Nanobody design against a Flavobacteriales immunity protein 35 domain-containing protein

The target is an immunity protein 35 domain-containing protein from Flavobacteriales.

Target sequence: MLTDKEMLQIAERYLKKIGEGSIEAMIYSDDTIKKPYGNIYFFNSKKFILTGEFKYELGGNAPFLVEK

Starting nanobody (VHH), numbered sequentially along the chain: QVQLVESGGGSVQAGGSLRLSCAASGYLPNIRALGWFRQAPGKEREGVAALRTGDGSTYYADSVKGRFTVSLDNAKNTVYLQMNSLKPEDTALYYCAAARVFWPGKILDEIFKYWGQGTQVTVSA

Here is the predicted structure of the unmutated complex.
């Protein structure tokens, strides 16, 4: 069973891999949904999260599950 | 840091219509979803309708599709729920809610962090 810290590390590695070479993504840490079977992570581009400017808002950025 | 105030609730006979309003204030640029929930006596609160603030996409529970319409007036920062063809089963306390994140097709309590105090809708047979 993975800890919250281990699941977050996996989520961050996943985001780094899918954004490689183009987009720096960031997790909305306060909005993570915790379930008995794993955690669901929401994300957007780091620039959008920090600035709020719509030009940086990602499309196709459905949340994803990391299983325990 | 976000305040939501509902209005427009009341009593109506089955088949009637009501329009609920929810005035939003505070720090709104980070709000990505606005929605309506309802809770009938003895039942869990359920998602009714939601709107994505960026592109205006709308989502509805199956029980209200075709009867209810959610909309946003950006100039007034007000979200509306137009409720037509009301049924006694629609009787509930209706809440406006806001979220910083968006999950396509999901109107779940866990996503919405900001809540109004609710407005009562009563539909009599």
């Amino acid at each position: 069973m993975l800890t919250d810290k281990e699941m977050l590390q996996i989520a961050e590695r996943y985001l780094k891999k899918i954004g490689e070479g183009s987009i720096e993504a960031m997790i909305y840490s306060d909005d993570t949904i915790k379930k008995p079977y794993g955690n669901i992570y929401f994300f957007n581009s780091k620039k959008f999260i920090l600035t709020g400017e719509f030009k940086y808002e990602l499309g196709g950025n459905a949340p994803f599950l990391v299983e325990k | 840091q976000v305040q939501l105030v509902e209005s427009g609730g009341g009593s109506v006979q089955a088949g009637g219509s009501l329009r609920l309003s929810c005035a939003a204030s505070g720090y709104l640029p980070n709000i990505r979803a606005l929605g309506w929930f309802r809770q009938a006596p003895g039942k869990e609160r359920e998602g009714v309708a939601a709107l994505r603030t960026g592109d205006g996409s709308t989502y509805y529970a199956d029980s209200v599709k075709g009867r209810f319409t959610v909309s946003l007036d950006n100039a007034k920062n007000t979200v509306y729920l137009q409720m037509n063809s009301l049924k006694p089963e629609d009787t509930a306390l209706y809440y406006c809610a806001a979220a910083r994140v968006f999950w396509p097709g999901k109107i779940l309590d866990e996503i919405f962090k900001y809540w109004g105090q609710g407005t009562q809708v009563t539909v009599s047979a």

All structures and binding outcomes here come from computation, and none from experimental measurement.

The first variant, R32D in the binder's CDR1, is predicted to bind better than the starting design. R32 lies against target F48 and forms a salt bridge with target E57, whereas D32 gives up both and puts a negative charge near that glutamate. This local chemistry does not explain the gain. The benefit may come from elsewhere, as binder R52 gains a hydrogen bond to target N61 and binder R100 a salt bridge to target D30. The variant becomes the running best.

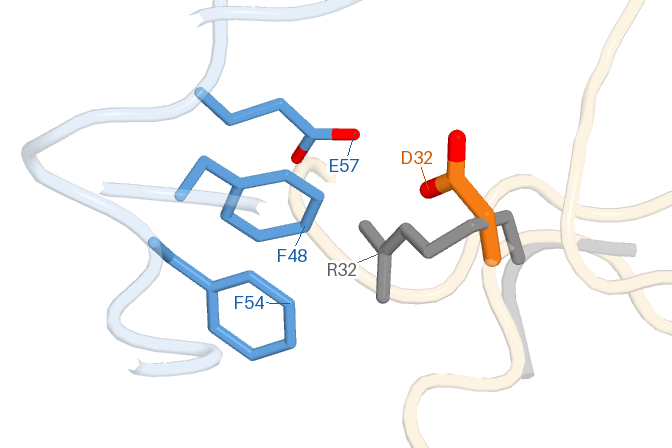
R32D near target F48, F54 and E57, with the old side chain in gray, the new one in orange and target residues in blue. Here and below, any dashes link polar atoms that lie close in one sampled model; the text counts only contacts that most of the models share.

Combining G54R in CDR2 with V101I and P104R in CDR3 gives a large predicted loss. In the running best, binder G54 grazes target F54 and E57, V101 nestles against target Y28, D31 and F42, and P104 rests on target A62. Each substitution adds bulk, which could crowd the interface, but the variant cannot be placed reliably on the target and no single change can be blamed.

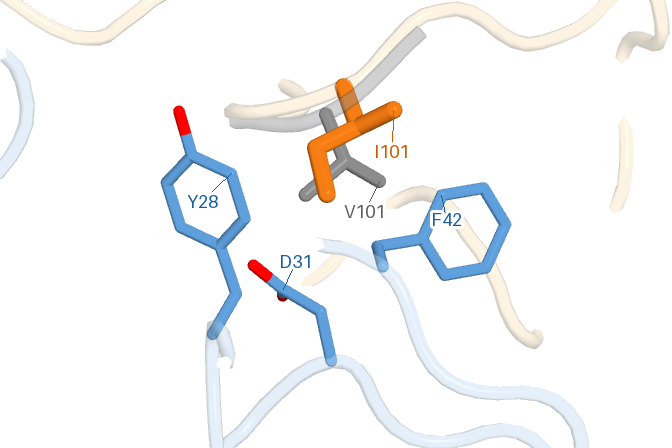
V101I with target Y28, D31 and F42.

G54F alone is predicted to bind far worse. Glycine has no side chain and only brushes target F54 and E57, so a phenyl ring asks for much more room and restricts the CDR2 backbone. No dependable complex emerges to show whether either effect matters, and G54 stays.

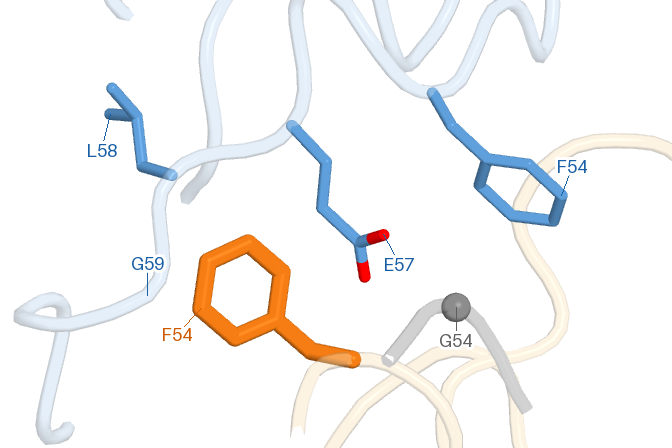
G54F beside target F54, E57, L58 and G59.

With D32L, predicted affinity decreases. Leucine removes the like charge near target E57 and restores contact with target F48. Binder R52 also gains a hydrogen bond to the backbone of target L58, and binder K113 reaches target D31, although R52 no longer lies along E57. These mostly attractive changes do not account for the loss, and the running best keeps D32.

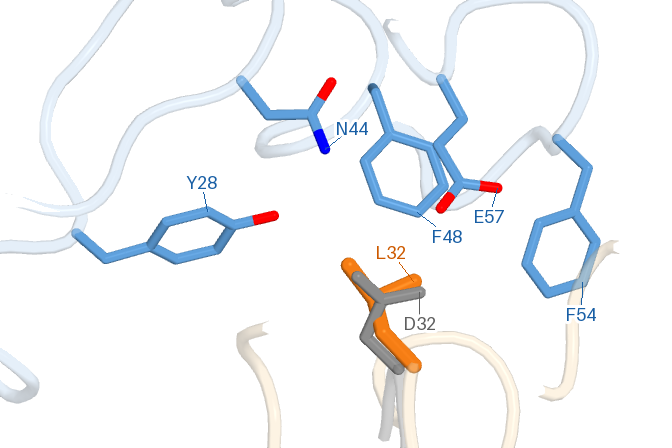
D32L among target Y28, N44, F48, F54 and E57.

W103M in CDR3 is predicted to diminish binding sharply. The tryptophan covers a hydrophobic patch made of target I40 and F42, both in strands, and P63, in a loop. With methionine, the binding position becomes uncertain. A plausible reading is that this patch needs a broad, rigid ring, which a thin, flexible chain cannot replace despite being hydrophobic.

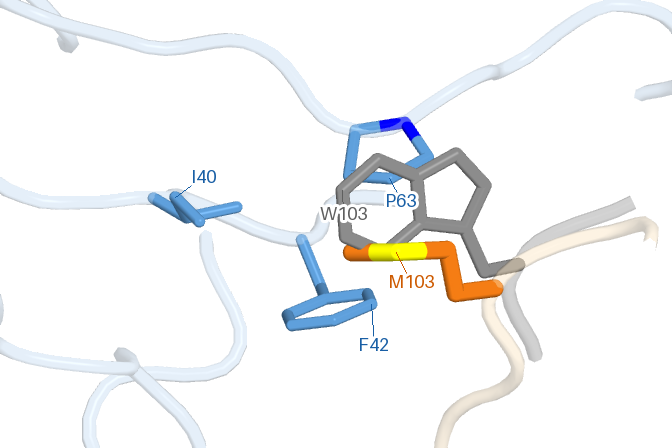
W103M facing target I40, F42 and P63.

For G54E, the predicted effect is strongly negative. The substitution puts a carboxylate where the binder's glycine just reaches target F54 and E57. Repulsion from E57 is possible, but there is no trustworthy complex to confirm it. Neutral phenylalanine fares badly too, so a lack of room in this design may be the simpler explanation.

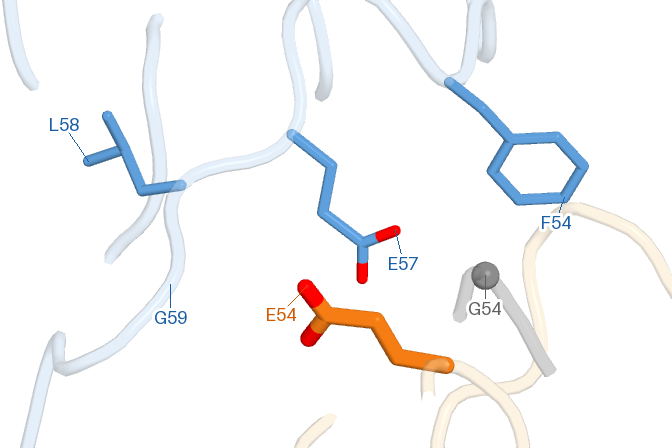
G54E beside target F54, E57, L58 and G59.

R52Y in CDR2 brings a large predicted loss. Binder R52 runs along target E57, pairs with its charge and donates a hydrogen bond to target N61. Tyrosine has neither the positive charge nor the multiple donor groups of arginine, which probably makes it a poor partner for this polar loop. The variant finds no well-defined position on the target, and R52 is retained.

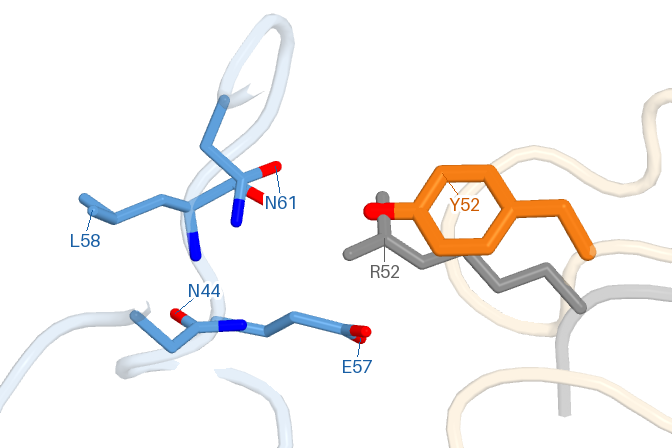
R52Y with target N44, E57, L58 and N61.

T53R, also in CDR2, is predicted to boost binding greatly. The short threonine hardly reaches target F54, a helical residue, while arginine settles against it. Arginine suits an aromatic neighbor because its long chain and flat, positive tip can lie along the ring, and it may also benefit from the acidic E57 nearby. The salt bridge from binder R100 to target D30 disappears, evidently an affordable cost. This variant is the new running best.

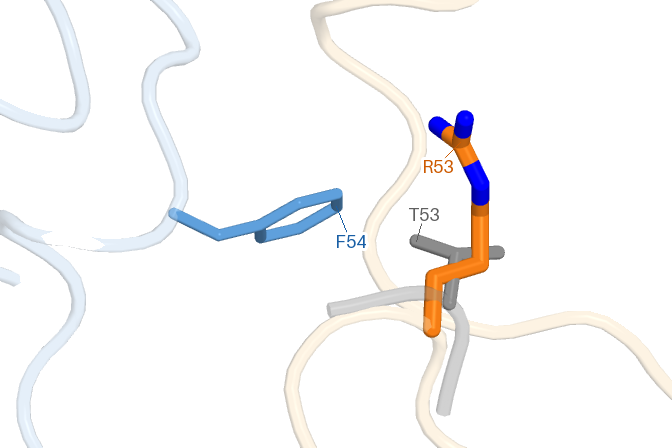
T53R next to target F54.

G54F, now in the presence of R53, is predicted to bind far worse than the running best. This time the complex can be modelled: the new ring presses against target E57, which the glycine only skims, and binder R52 loses its close fit against that same residue. The phenylalanine seems to displace a useful contact, and it is not kept.

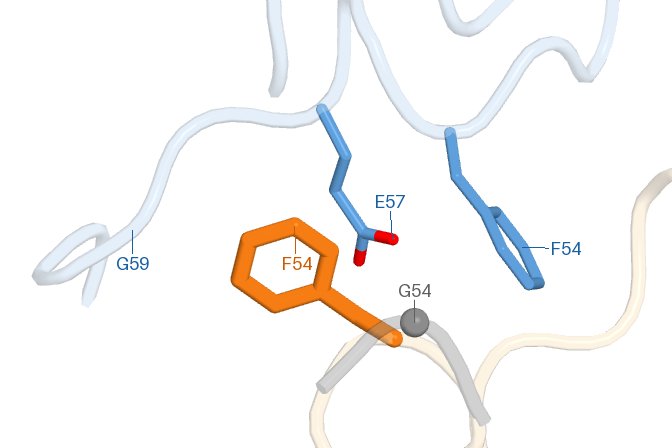
G54F with target F54, E57 and G59.

Predicted affinity decreases steeply with R53D. Aspartate still touches target F54, as the arginine does, so contact alone is not enough. A short, negative side chain is a poorer match for an aromatic face and adds acid to a region that already holds target E57 and binder D32. Together with the threonine result, this suggests that position 53 benefits from length, positive charge or both.

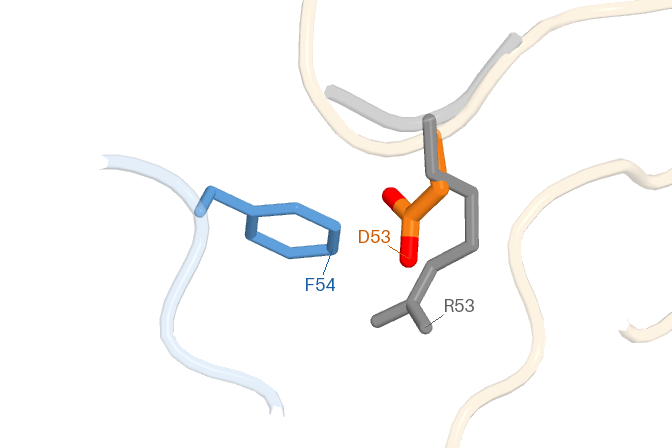
R53D next to target F54.

The combination of P29R in CDR1 with R100S and P104S in CDR3 has a strongly negative predicted effect. Beforehand, binder P29 lightly touches target G52, R100 forms a salt bridge with target D31, and P104 sits on target A62. Serine cannot keep that salt bridge, and replacing the prolines may loosen both loops. With no reliable placement for the variant, these possible causes cannot be separated.

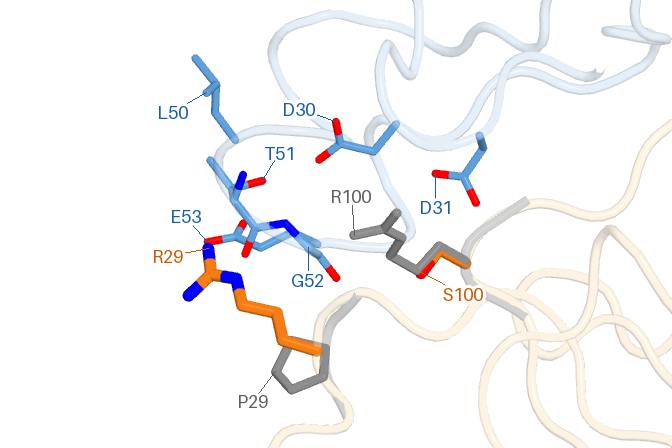
R100S and P29R laid onto the earlier design's pose, with target D30, D31, L50, T51, G52 and E53.

A33V, G54F and W103Y together are predicted to bind better. Binder position 33, in CDR1, has no lasting target contact as either alanine or valine. Y103 covers the same target I40, F42 and P63 as the tryptophan, consistent with that patch favoring an aromatic ring. Binder F54 now spreads across target E57, L58 and G59, and binder P29 gains contact with target F48, G52 and F54. In exchange, binder R52 loses its packing and salt bridge with target E57, and P104 leaves target A62.

Since G54F alone is a large predicted loss on the same background, its acceptance here appears to depend on one or both companions, perhaps through a shift in how the loops sit. No substitution can take individual credit, and all three pass into the running best.

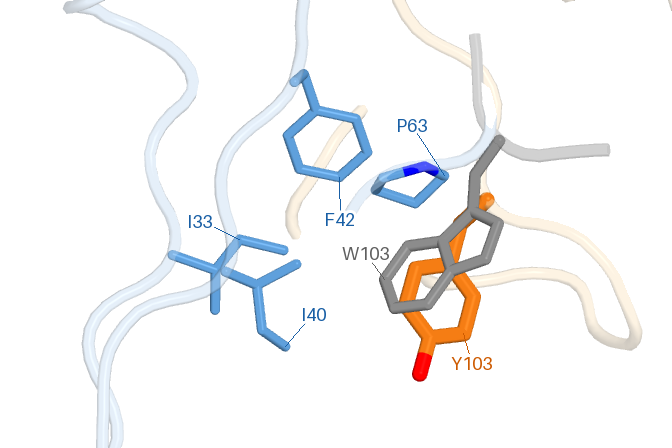
W103Y facing target I33, I40, F42 and P63.

D32H is predicted to diminish binding greatly. In place of the aspartate's like charge, histidine offers target E57 a hydrogen bond and close contact. However, binder P29 comes away from target F48 and F54, and binder R53 loses the salt bridge it makes with E57 in the running best. Arginine, leucine and histidine are all larger than aspartate and all compare poorly with it, so a small or acidic residue here may let its neighbors sit better. D32 stays.

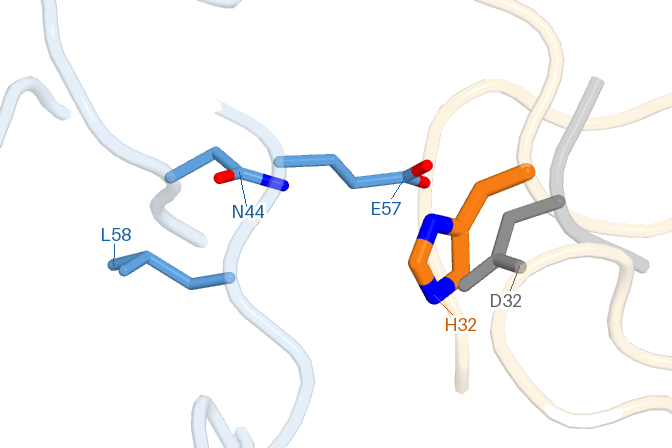
D32H with target N44, E57 and L58.

A large predicted loss follows from Y27W in CDR1 together with L108A and E110V in CDR3. Binder Y27 has only glancing contact with target T51 and G52, as does L108 with target I33. E110 does more, resting against target I33 and forming a salt bridge with target K35. Losing that charge pair is a reasonable suspect, but the variant's placement is uncertain and the substitutions are not tested separately.

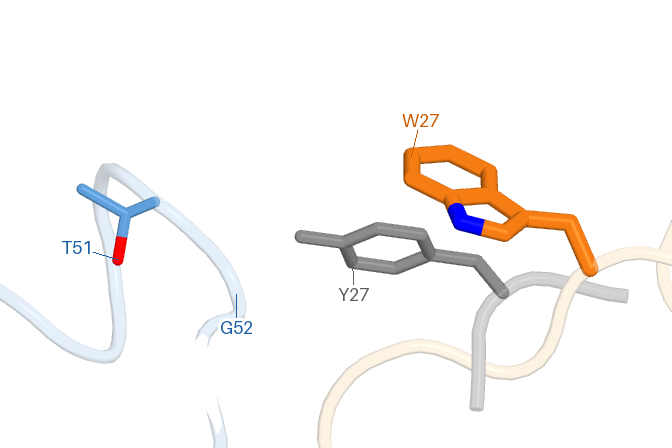
Y27W laid onto the earlier design's pose, beside target T51 and G52.

R100K is predicted to bind far worse. Binder R100 lies against target Y28 and D31 and forms a salt bridge with the latter. Lysine keeps the charge, yet yields no convincing complex. The site probably relies on the reach and flat guanidinium group of arginine, which can engage a carboxylate while resting against an aromatic ring.

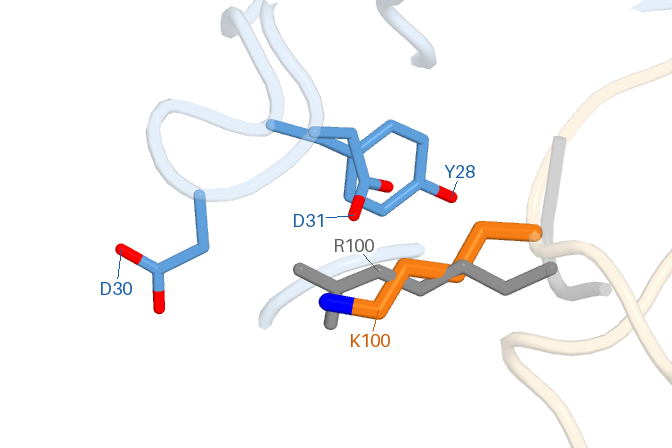
R100K with target Y28, D30 and D31.

With F54M, Y103E and I111M combined, predicted affinity decreases sharply. Binder F54 covers target E57, L58 and G59, Y103 covers target I40, F42 and P63, and I111 in CDR3 leans on target F42. The variant removes both rings and sets a charge against the hydrophobic patch, and it cannot be positioned with confidence. Y103E is a likely contributor, given the earlier methionine result at that position, but it is not isolated.

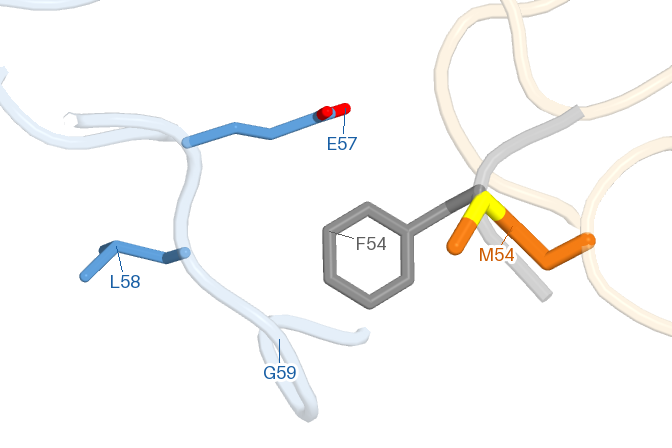
F54M beside target E57, L58 and G59.

The overall best design carries R32D, A33V, T53R, G54F and W103Y. It is predicted to bind far better than the starting nanobody, and its interface is modelled with confidence.

Final sequence: QVQLVESGGGSVQAGGSLRLSCAASGYLPNIDVLGWFRQAPGKEREGVAALRRFDGSTYYADSVKGRFTVSLDNAKNTVYLQMNSLKPEDTALYYCAAARVFYPGKILDEIFKYWGQGTQVTVSA

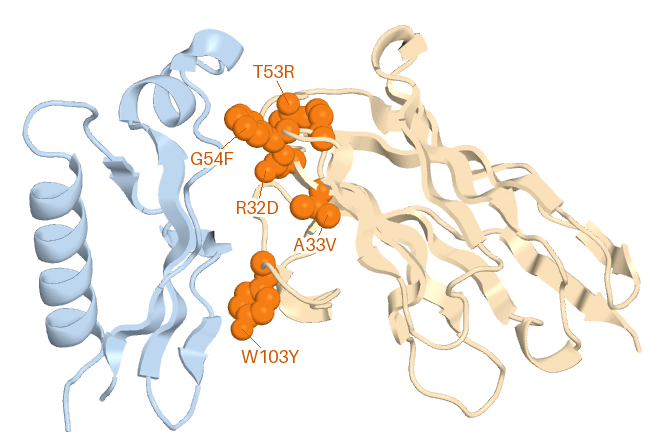
The whole final complex, with the target in pale blue, the binder in pale orange and side chains that differ from the start as orange spheres.

The predictions favor a binder whose CDR3 covers the hydrophobic surface around target F42. That means an aromatic ring at binder position 103, facing target I40, F42 and P63, supported by nonpolar V101, P104 and I111. Charge pairs flank this patch: binder R100 with target D31, where lysine is a poor substitute, and binder E110 with target K35, whose individual contribution is untested.

Around target F48 to N61, the predictions favor arginine at binder positions 52 and 53. In the final model, R52 hydrogen bonds to target N61 and the backbone of G59, while R53 lies against target F54 and pairs with E57. Binder P29 meets target F48, G52 and F54, and position 32 does best as a small aspartate despite the neighboring like charge. Phenylalanine at binder position 54 is favored only in the company of V33 and Y103.

The predictions argue against larger side chains at binder position 32, aspartate at 53, enlarging G54 on its own, giving up the ring at 103, and replacing the arginines at 52, 53 or 100.